User: The target is bacteriophage T5 Orf172 DNA-binding domain-containing protein.

Target sequence: MNLYLYILVDPDKTSRCKVGITKNPDQRIKAYKTANPECYFSVVYIIPDRVHEKKVLSLLKEIFTVKSEYVHSSPKIVQNIIEGYLDDNEIDY

Starting nanobody, numbered sequentially: QVQLVESGGALVQPGGSLRLSCAASGFTSRLIASRWYRQAPGKEREWVAGMGADKSRISYEDSVKGRFTISRDDARNTVYLQMNSLKPEDTAVYYCNVFNDRFYWGQGTQVTVSS

Structure prediction before any mutation:
């Protein structure tokens, strides 16, 4: 069973995005779309365990304001930070 | 071309002070994050201090709180680490790490605290 790290984007509010994990991205996005049909995952990564989500979130909180589970930065910048983290930890994605 | 050059590492007695500098050149936009790491012999590299996109967003590893101060001079595109009340356990190679469009690492500067 794979574990996935994702970036959730609301296309109307691209100055922020949410980072989360799930075992089932197809099911998870459907749950988000119930409240906001326009939202989507801009990226989804396979990760070996949830410690990486915790470390990614800690890193993002060091760099950006995080309010109500949203990182106050663009999805592309957040993507680059996450990929930098994954590269530094030798995690293929 | 992007370059990070750390400087200021030295041999110092316990209780002493050092100021590390990390001069960043070749960036086309401002630094979004600035961080210091250190690696002692035989140990993994560990995070020491960080400054986020807002310069008021600053954090420190517990063992250096109150002794170390991170700062950034945007006009000179330079990140600093002021280290006071140095202890032998602060002995390490100190690395600058910055984010702009990706993470960049410097080559490191050696700090040795010994009586």
């Amino acid at each position: 069973m794979n574990l996935y790290l994702y970036i959730l984007v609301d296309p109307d509010k691209t100055s922020r995005c949410k980072v989360g994990i799930t075992k089932n991205p197809d099911q998870r996005i459907k749950a988000y779309k119930t409240a906001n049909p326009e939202c989507y995952f801009s990226v989804v990564y396979i990760i070996p365990d949830r410690v990486h989500e915790k470390k990614v979130l800690s890193l993002l909180k060091e760099i950006f304001t995080v309010k109500s589970e949203y990182v106050h930065s663009s999805p592309k910048i957040v993507q680059n930070i996450i990929e930098g983290y994954l590269d530094d930890n030798e995690i293929d994605y | 071309q992007v370059q990070l050059v750390e400087s200021g590492g030295a041999l110092v007695q316990p209780g002493g002070s050092l100021r590390l500098s990390c001069a960043a050149s070749g960036f086309t936009s401002r630094l979004i994050a600035s961080r210091w790491y250190r690696q002692a012999p035989g140990k993994e590299r560990e995070w020491v201090a960080g400054m986020g996109a807002d310069k008021s967003r600053i954090s420190y590893e517990d063992s250096v709180k109150g002794r170390f101060t991170i700062s950034r001079d945007d006009a000179r595109n330079t990140v600093y680490l002021q280290m006071n009340s140095l202890k032998p356990e602060d002995t390490a190679v100190y690395y600058c790490n910055v984010f702009n469009d990706r993470f960049y690492w410097g080559q490191g500067t050696q700090v040795t605290v010994s009586s």

Reply: Every structure and binding outcome here is a computational prediction, not a measurement.

User: Would the nanobody bind better or worse with valine in place of its Arg35, lysine in place of Arg57 and tyrosine in place of Phe103?

Reply: Worse, the predictions say. These substitutions touch CDR1, CDR2 and CDR3 respectively, but neither design docks convincingly, so contacts cannot explain the drop. The starting design remains the reference.

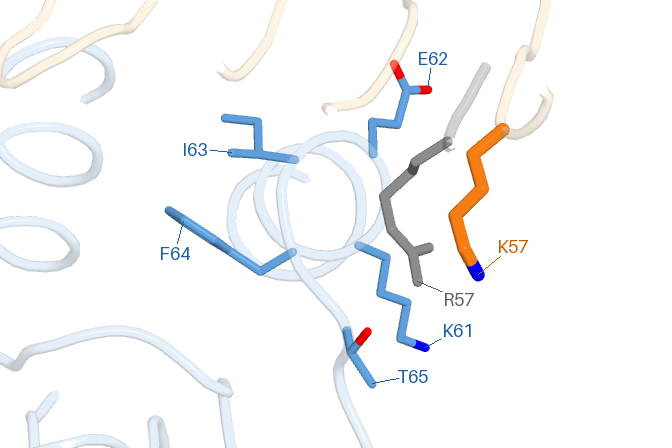
Lysine in place of Arg57 near target Lys61 to Thr65, with the old side chain gray, the new orange and the target blue. In every panel, a dashed line is a polar contact in that particular model; the text follows the consensus of the predictions, so the two can differ.

User: Is a mutant with phenylalanine in place of Arg35 and tyrosine in place of CDR2's Ala53 worse at binding than the reference?

Reply: Yes, it is predicted to be worse. With two aromatic rings added and still no reliable pose, neither can be singled out.

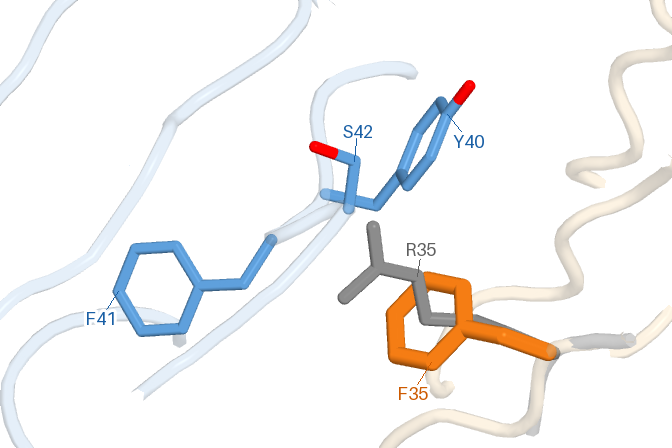
Phenylalanine in place of Arg35 near target Tyr40, Phe41 and Ser42, the old binder overlaid on the new pose.

User: Is binding preserved, improved or reduced with proline in place of Phe103?

Reply: Reduced, as modelled. Proline removes an aromatic ring and constrains CDR3, but the docking is too uncertain to say which matters.

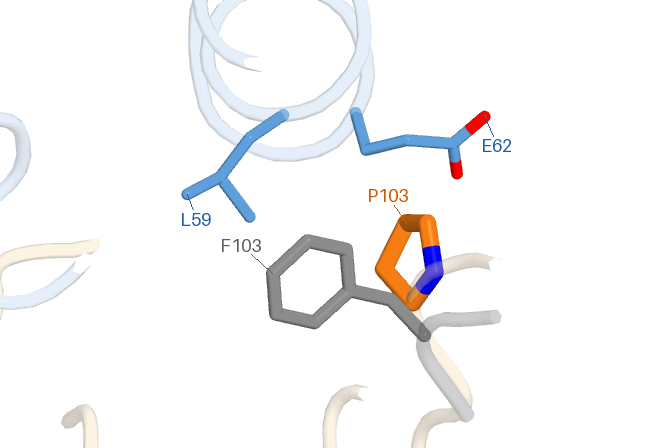
Proline in place of Phe103 near target Leu59 and Glu62, the old binder overlaid on the new pose.

User: Will threonine in place of Ala33 let the binder engage more strongly?

Reply: No, less strongly, by prediction. This CDR1 side chain becomes larger and more polar, with no trustworthy contacts to interpret before or after.

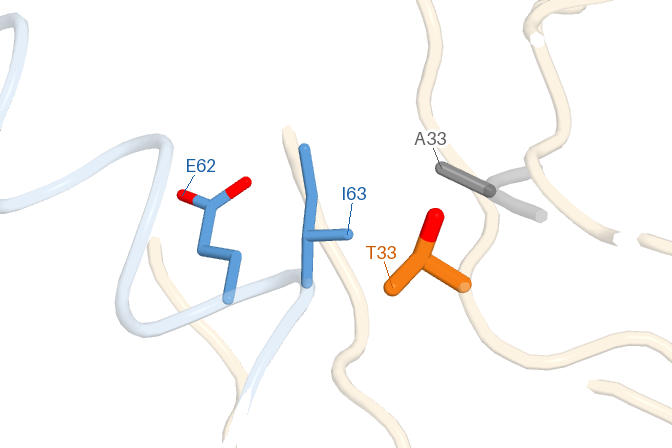
Threonine in place of Ala33 near target Glu62 and Ile63.

User: Up, down or flat: binding with glycine in place of Arg30?

Reply: Up, in the predictions, and a credible pose appears. Gly30, in CDR1, makes no lasting target contact, so the benefit is probably indirect, perhaps from a more flexible loop or the removal of a bulky charge. This mutant becomes the reference.

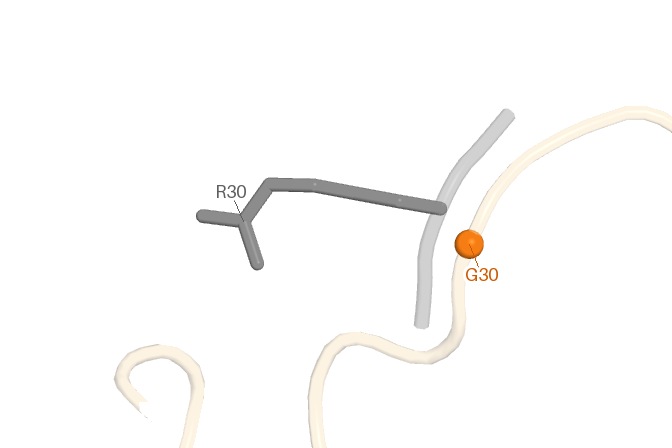
Glycine in place of Arg30, with no target residue close enough to draw.

User: Would isoleucine in place of Arg35 leave it binding any differently?

Reply: Yes, far more weakly, as computed. In the reference, Arg35 forms a salt bridge with Glu62 on a target helix. Isoleucine cannot pair with that charge, which plausibly explains why the mutant has no dependable pose.

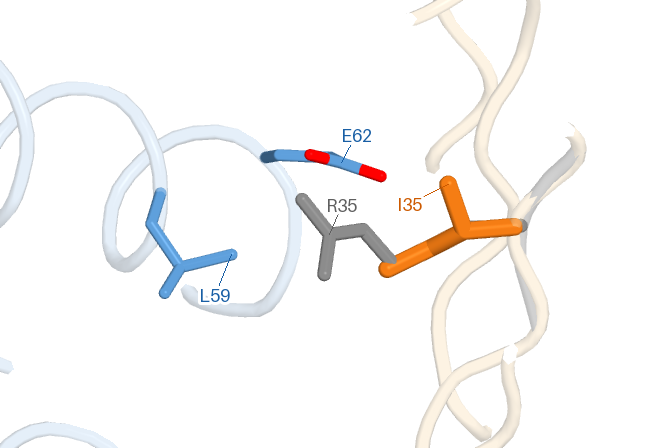
Isoleucine in place of Arg35 near target Leu59 and Glu62, overlaid on the reference pose.

User: Better or worse with proline in place of Ala53?

Reply: Much worse, the modelling suggests. Ala53 rests against target Phe64 and makes a backbone-to-backbone hydrogen bond with target Ile63. Proline lacks an amide hydrogen and restricts the backbone, so it may disrupt this particular arrangement; the docking becomes uncertain.

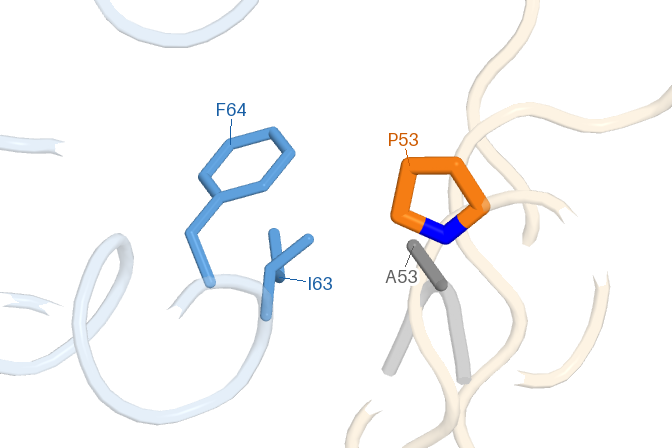
Proline in place of Ala53 near target Ile63 and Phe64.

User: Is a mutant with asparagine in place of Arg57 worse than the reference?

Reply: Yes, it is predicted to be far worse. Arg57 lies along target Glu62, Ile63 and Phe64, hydrogen-bonding to Thr65 and the backbone of Lys61. Asparagine is probably too short to span that stretch in this pose, and no convincing alternative emerges.

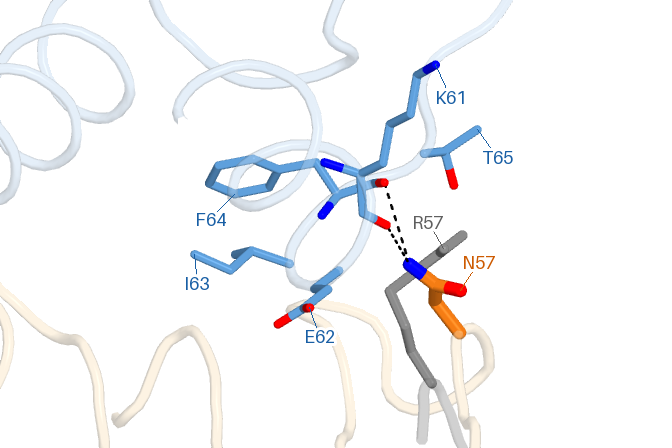
Asparagine in place of Arg57 near target Lys61 to Thr65.

User: Is binding preserved, improved or reduced with threonine in place of Ser34, proline in place of Ala53 and asparagine in place of Arg57?

Reply: Greatly reduced, by prediction, with no settled pose. Ser34 in CDR1 has no persistent target contact, and changing it does not rescue two CDR2 substitutions that each hurt this reference alone.

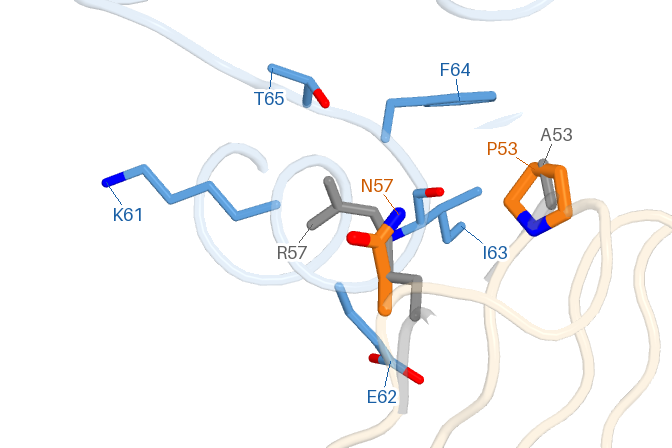
Asparagine in place of Arg57 and proline in place of Ala53 near target Lys61 to Thr65, overlaid on the reference pose.

User: Will threonine in place of Ile32, glycine in place of Ser59 and threonine in place of Phe99 strengthen engagement?

Reply: No, it is expected to be far weaker, and the docking becomes unreliable. Ile32 in CDR1 leans on target Phe64, Ser59 in CDR2 grazes target Glu62, and Phe99 in CDR3 covers target Asn80 and Ile81. Lost hydrophobic packing is a likely cause, though the three effects cannot be separated.

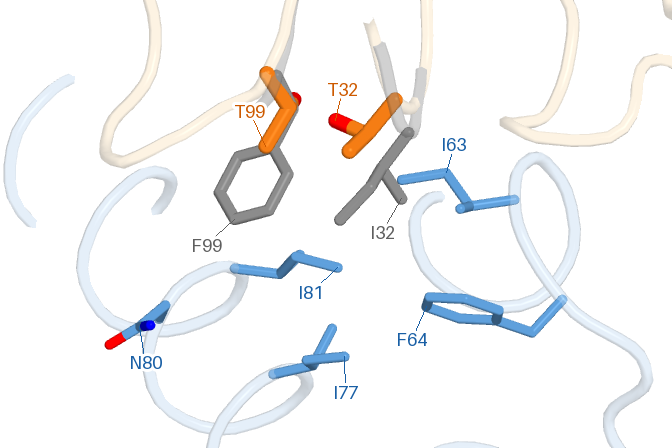
Threonine in place of both Phe99 and Ile32 near target Phe64, Asn80 and Ile81, overlaid on the reference pose.

User: Up, down or flat with phenylalanine in place of Leu31?

Reply: Sharply down, as modelled, with no clear pose. Leu31 in CDR1 has no stable hold on the target, so contacts do not explain this.

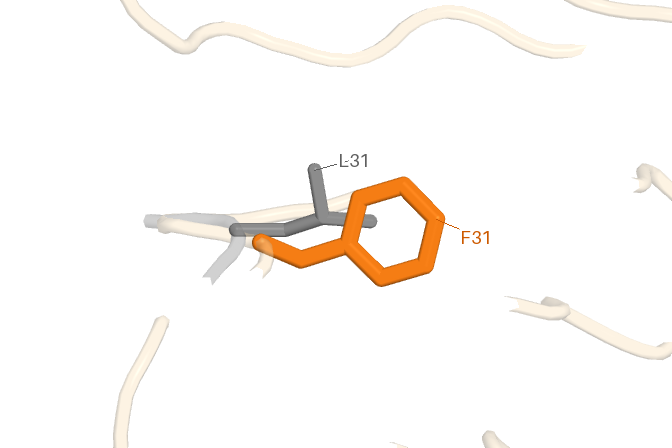
Phenylalanine in place of Leu31, overlaid on the reference pose, with no target residue close enough to draw.

User: Would proline in place of Ala53, threonine in place of Ile58 and leucine in place of Asn100 change binding?

Reply: Yes, it is predicted to be stronger, and the pose shifts. Pro53 keeps the contact with target Phe64, while the backbone bond to target Ile63 passes to binder Gly52. Binder Tyr37 replaces Trp47 in hydrogen-bonding to target Glu62, and binder Ser59 bonds to that glutamate's backbone. Binder Ile32 leaves Phe64, and Arg57 loses its bond to target Lys61.

Neither Thr58 in CDR2 nor Leu100 in CDR3 contacts the target consistently. Since proline alone hurts, one or both may help accommodate it indirectly. All three carry forward in the new reference.

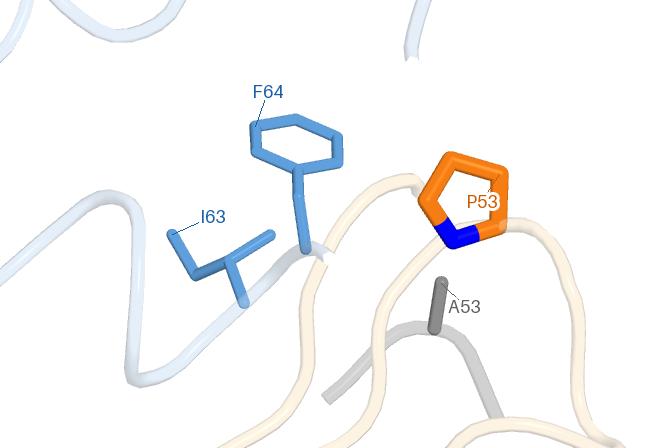
Proline in place of Ala53 near target Ile63 and Phe64.

User: Better or worse with leucine in place of Phe99?

Reply: Far worse, according to the predictions, and the pose becomes doubtful. Phe99 still sits against Asn80 and Ile81 on a target helix. Leucine is also hydrophobic, so the ring's size or flat shape seems to matter.

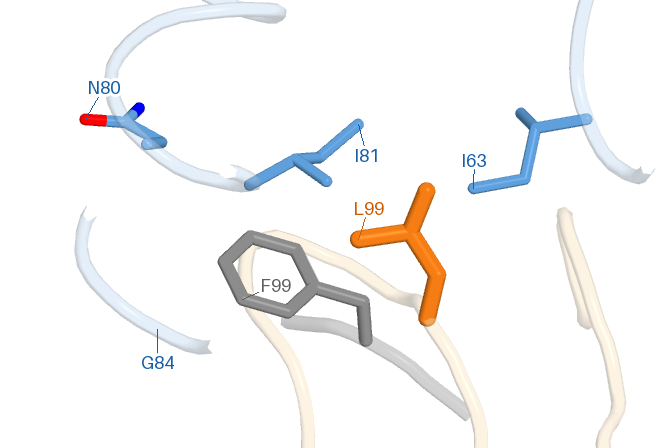
Leucine in place of Phe99 near target Asn80, Ile81 and Gly84.

User: Is a mutant with serine in place of Phe99 worse than the reference?

Reply: Yes, much worse as computed, again without reliable docking. Small, polar serine presumably cannot supply the ring's packing on target Asn80 and Ile81.

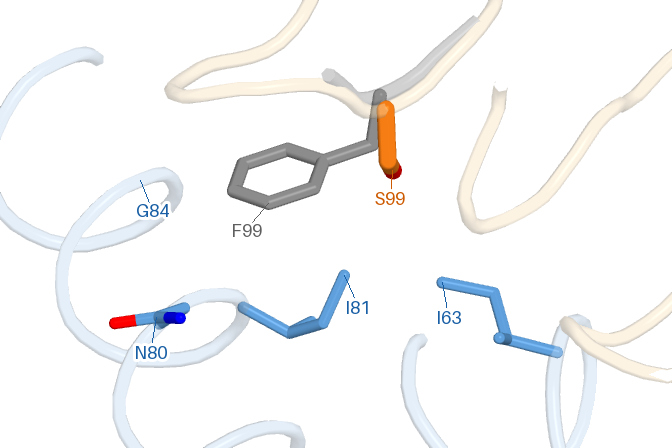
Serine in place of Phe99 near target Asn80, Ile81 and Gly84, overlaid on the reference pose.

User: Is binding preserved, improved or reduced with glutamine in place of Arg35?

Reply: Predicted binding is heavily reduced, and no firm pose remains. Glutamine can hydrogen-bond but cannot keep the salt bridge to target Glu62. Together with the isoleucine result, this suggests a need for arginine's charge or reach.

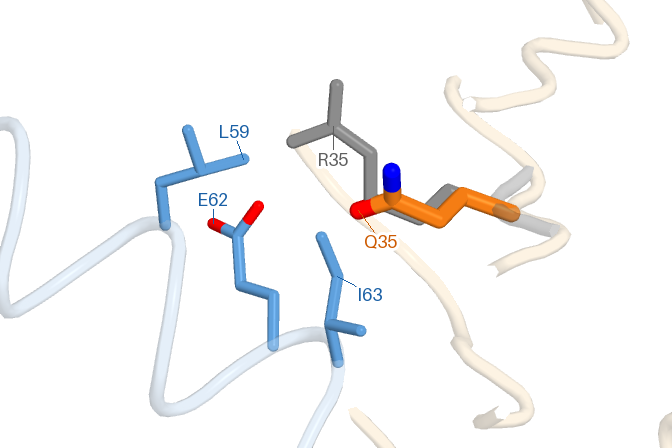
Glutamine in place of Arg35 near target Leu59, Glu62 and Ile63, overlaid on the reference pose.

User: Will asparagine in place of Arg57 let the current reference engage more strongly?

Reply: Yes, more strongly, the modelling indicates. Here Arg57 only hydrogen-bonds to target Thr65. Asn57 keeps that bond, adds one to Thr65's backbone, and nestles against both Thr65 and Phe64 in the target's loop. Binder Phe103 also gains contact with target Ile63. The shifted pose apparently suits a short polar side chain where the earlier one needed reach. This becomes the reference.

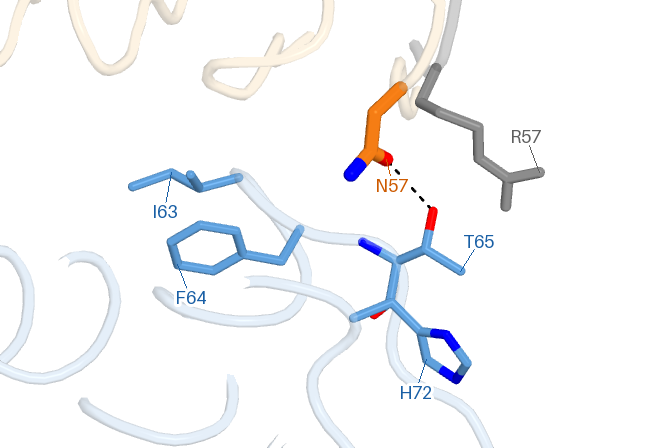
Asparagine in place of Arg57 near target Ile63, Phe64, Thr65 and His72.

User: Up, down or flat with phenylalanine in place of Leu31 and proline in place of Lys55?

Reply: Up, by prediction, so both are kept. Neither position 31 nor CDR2's position 55 makes steady target contact, before or after. Elsewhere, binder Arg102 gains a salt bridge to target Asp88, while Asn57 loses its packing on Thr65. Altered loop shape could be responsible, but neither substitution can take the credit alone.

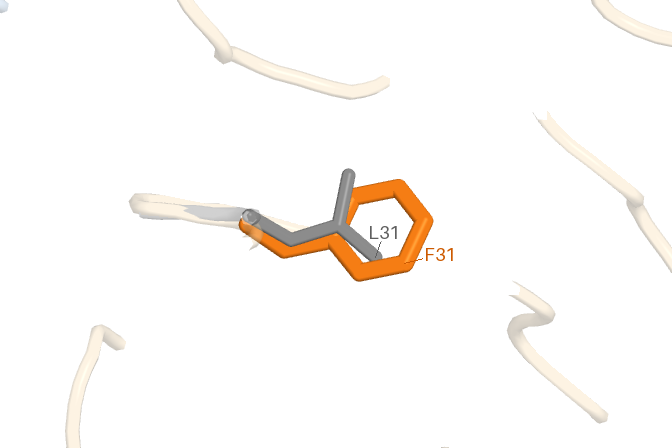
Phenylalanine in place of Leu31, with no target residue close enough to draw.

User: Which design is best overall?

Reply: That latest mutant, which is predicted to bind far better than the start, with moderate confidence in its interface. It carries Gly30, Phe31, Pro53, Pro55, Asn57, Thr58 and Leu100.

Final sequence: QVQLVESGGALVQPGGSLRLSCAASGFTSGFIASRWYRQAPGKEREWVAGMGPDPSNTSYEDSVKGRFTISRDDARNTVYLQMNSLKPEDTAVYYCNVFLDRFYWGQGTQVTVSS

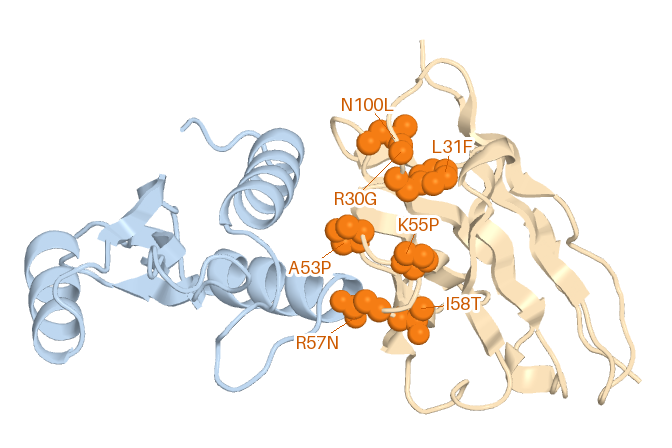
The final complex, with the target pale blue, the binder pale orange and side chains that differ from the start as orange spheres.

User: What does this target want from a binder?

Reply: The predictions favor polar partners around target Glu62: arginine at binder position 35 for the salt bridge, with hydrogen bonds from framework Tyr37 and Ser59 and packing from framework Trp47. In CDR2, Gly52 pairs with target Ile63's backbone, Pro53 meets target Phe64 and Ile77, and Asn57 bonds to target Thr65.

They also favor nonpolar cover for the target's helices. Phe99 lies on Asn80 and Ile81, Phe103 on Leu59, Ile81 and Gly84, Ile32 on Ile81, and Ala33 on Ile63. Binder Arg102 adds a charge pair with target Asp88.

The modelled outcomes argue against neutralizing Arg35, shrinking Phe99 or restoring Arg30. They also warn against judging a substitution outside its context: Phe31, Pro53 and Asn57 each lower predicted binding alone in an earlier reference, yet all belong to the best design.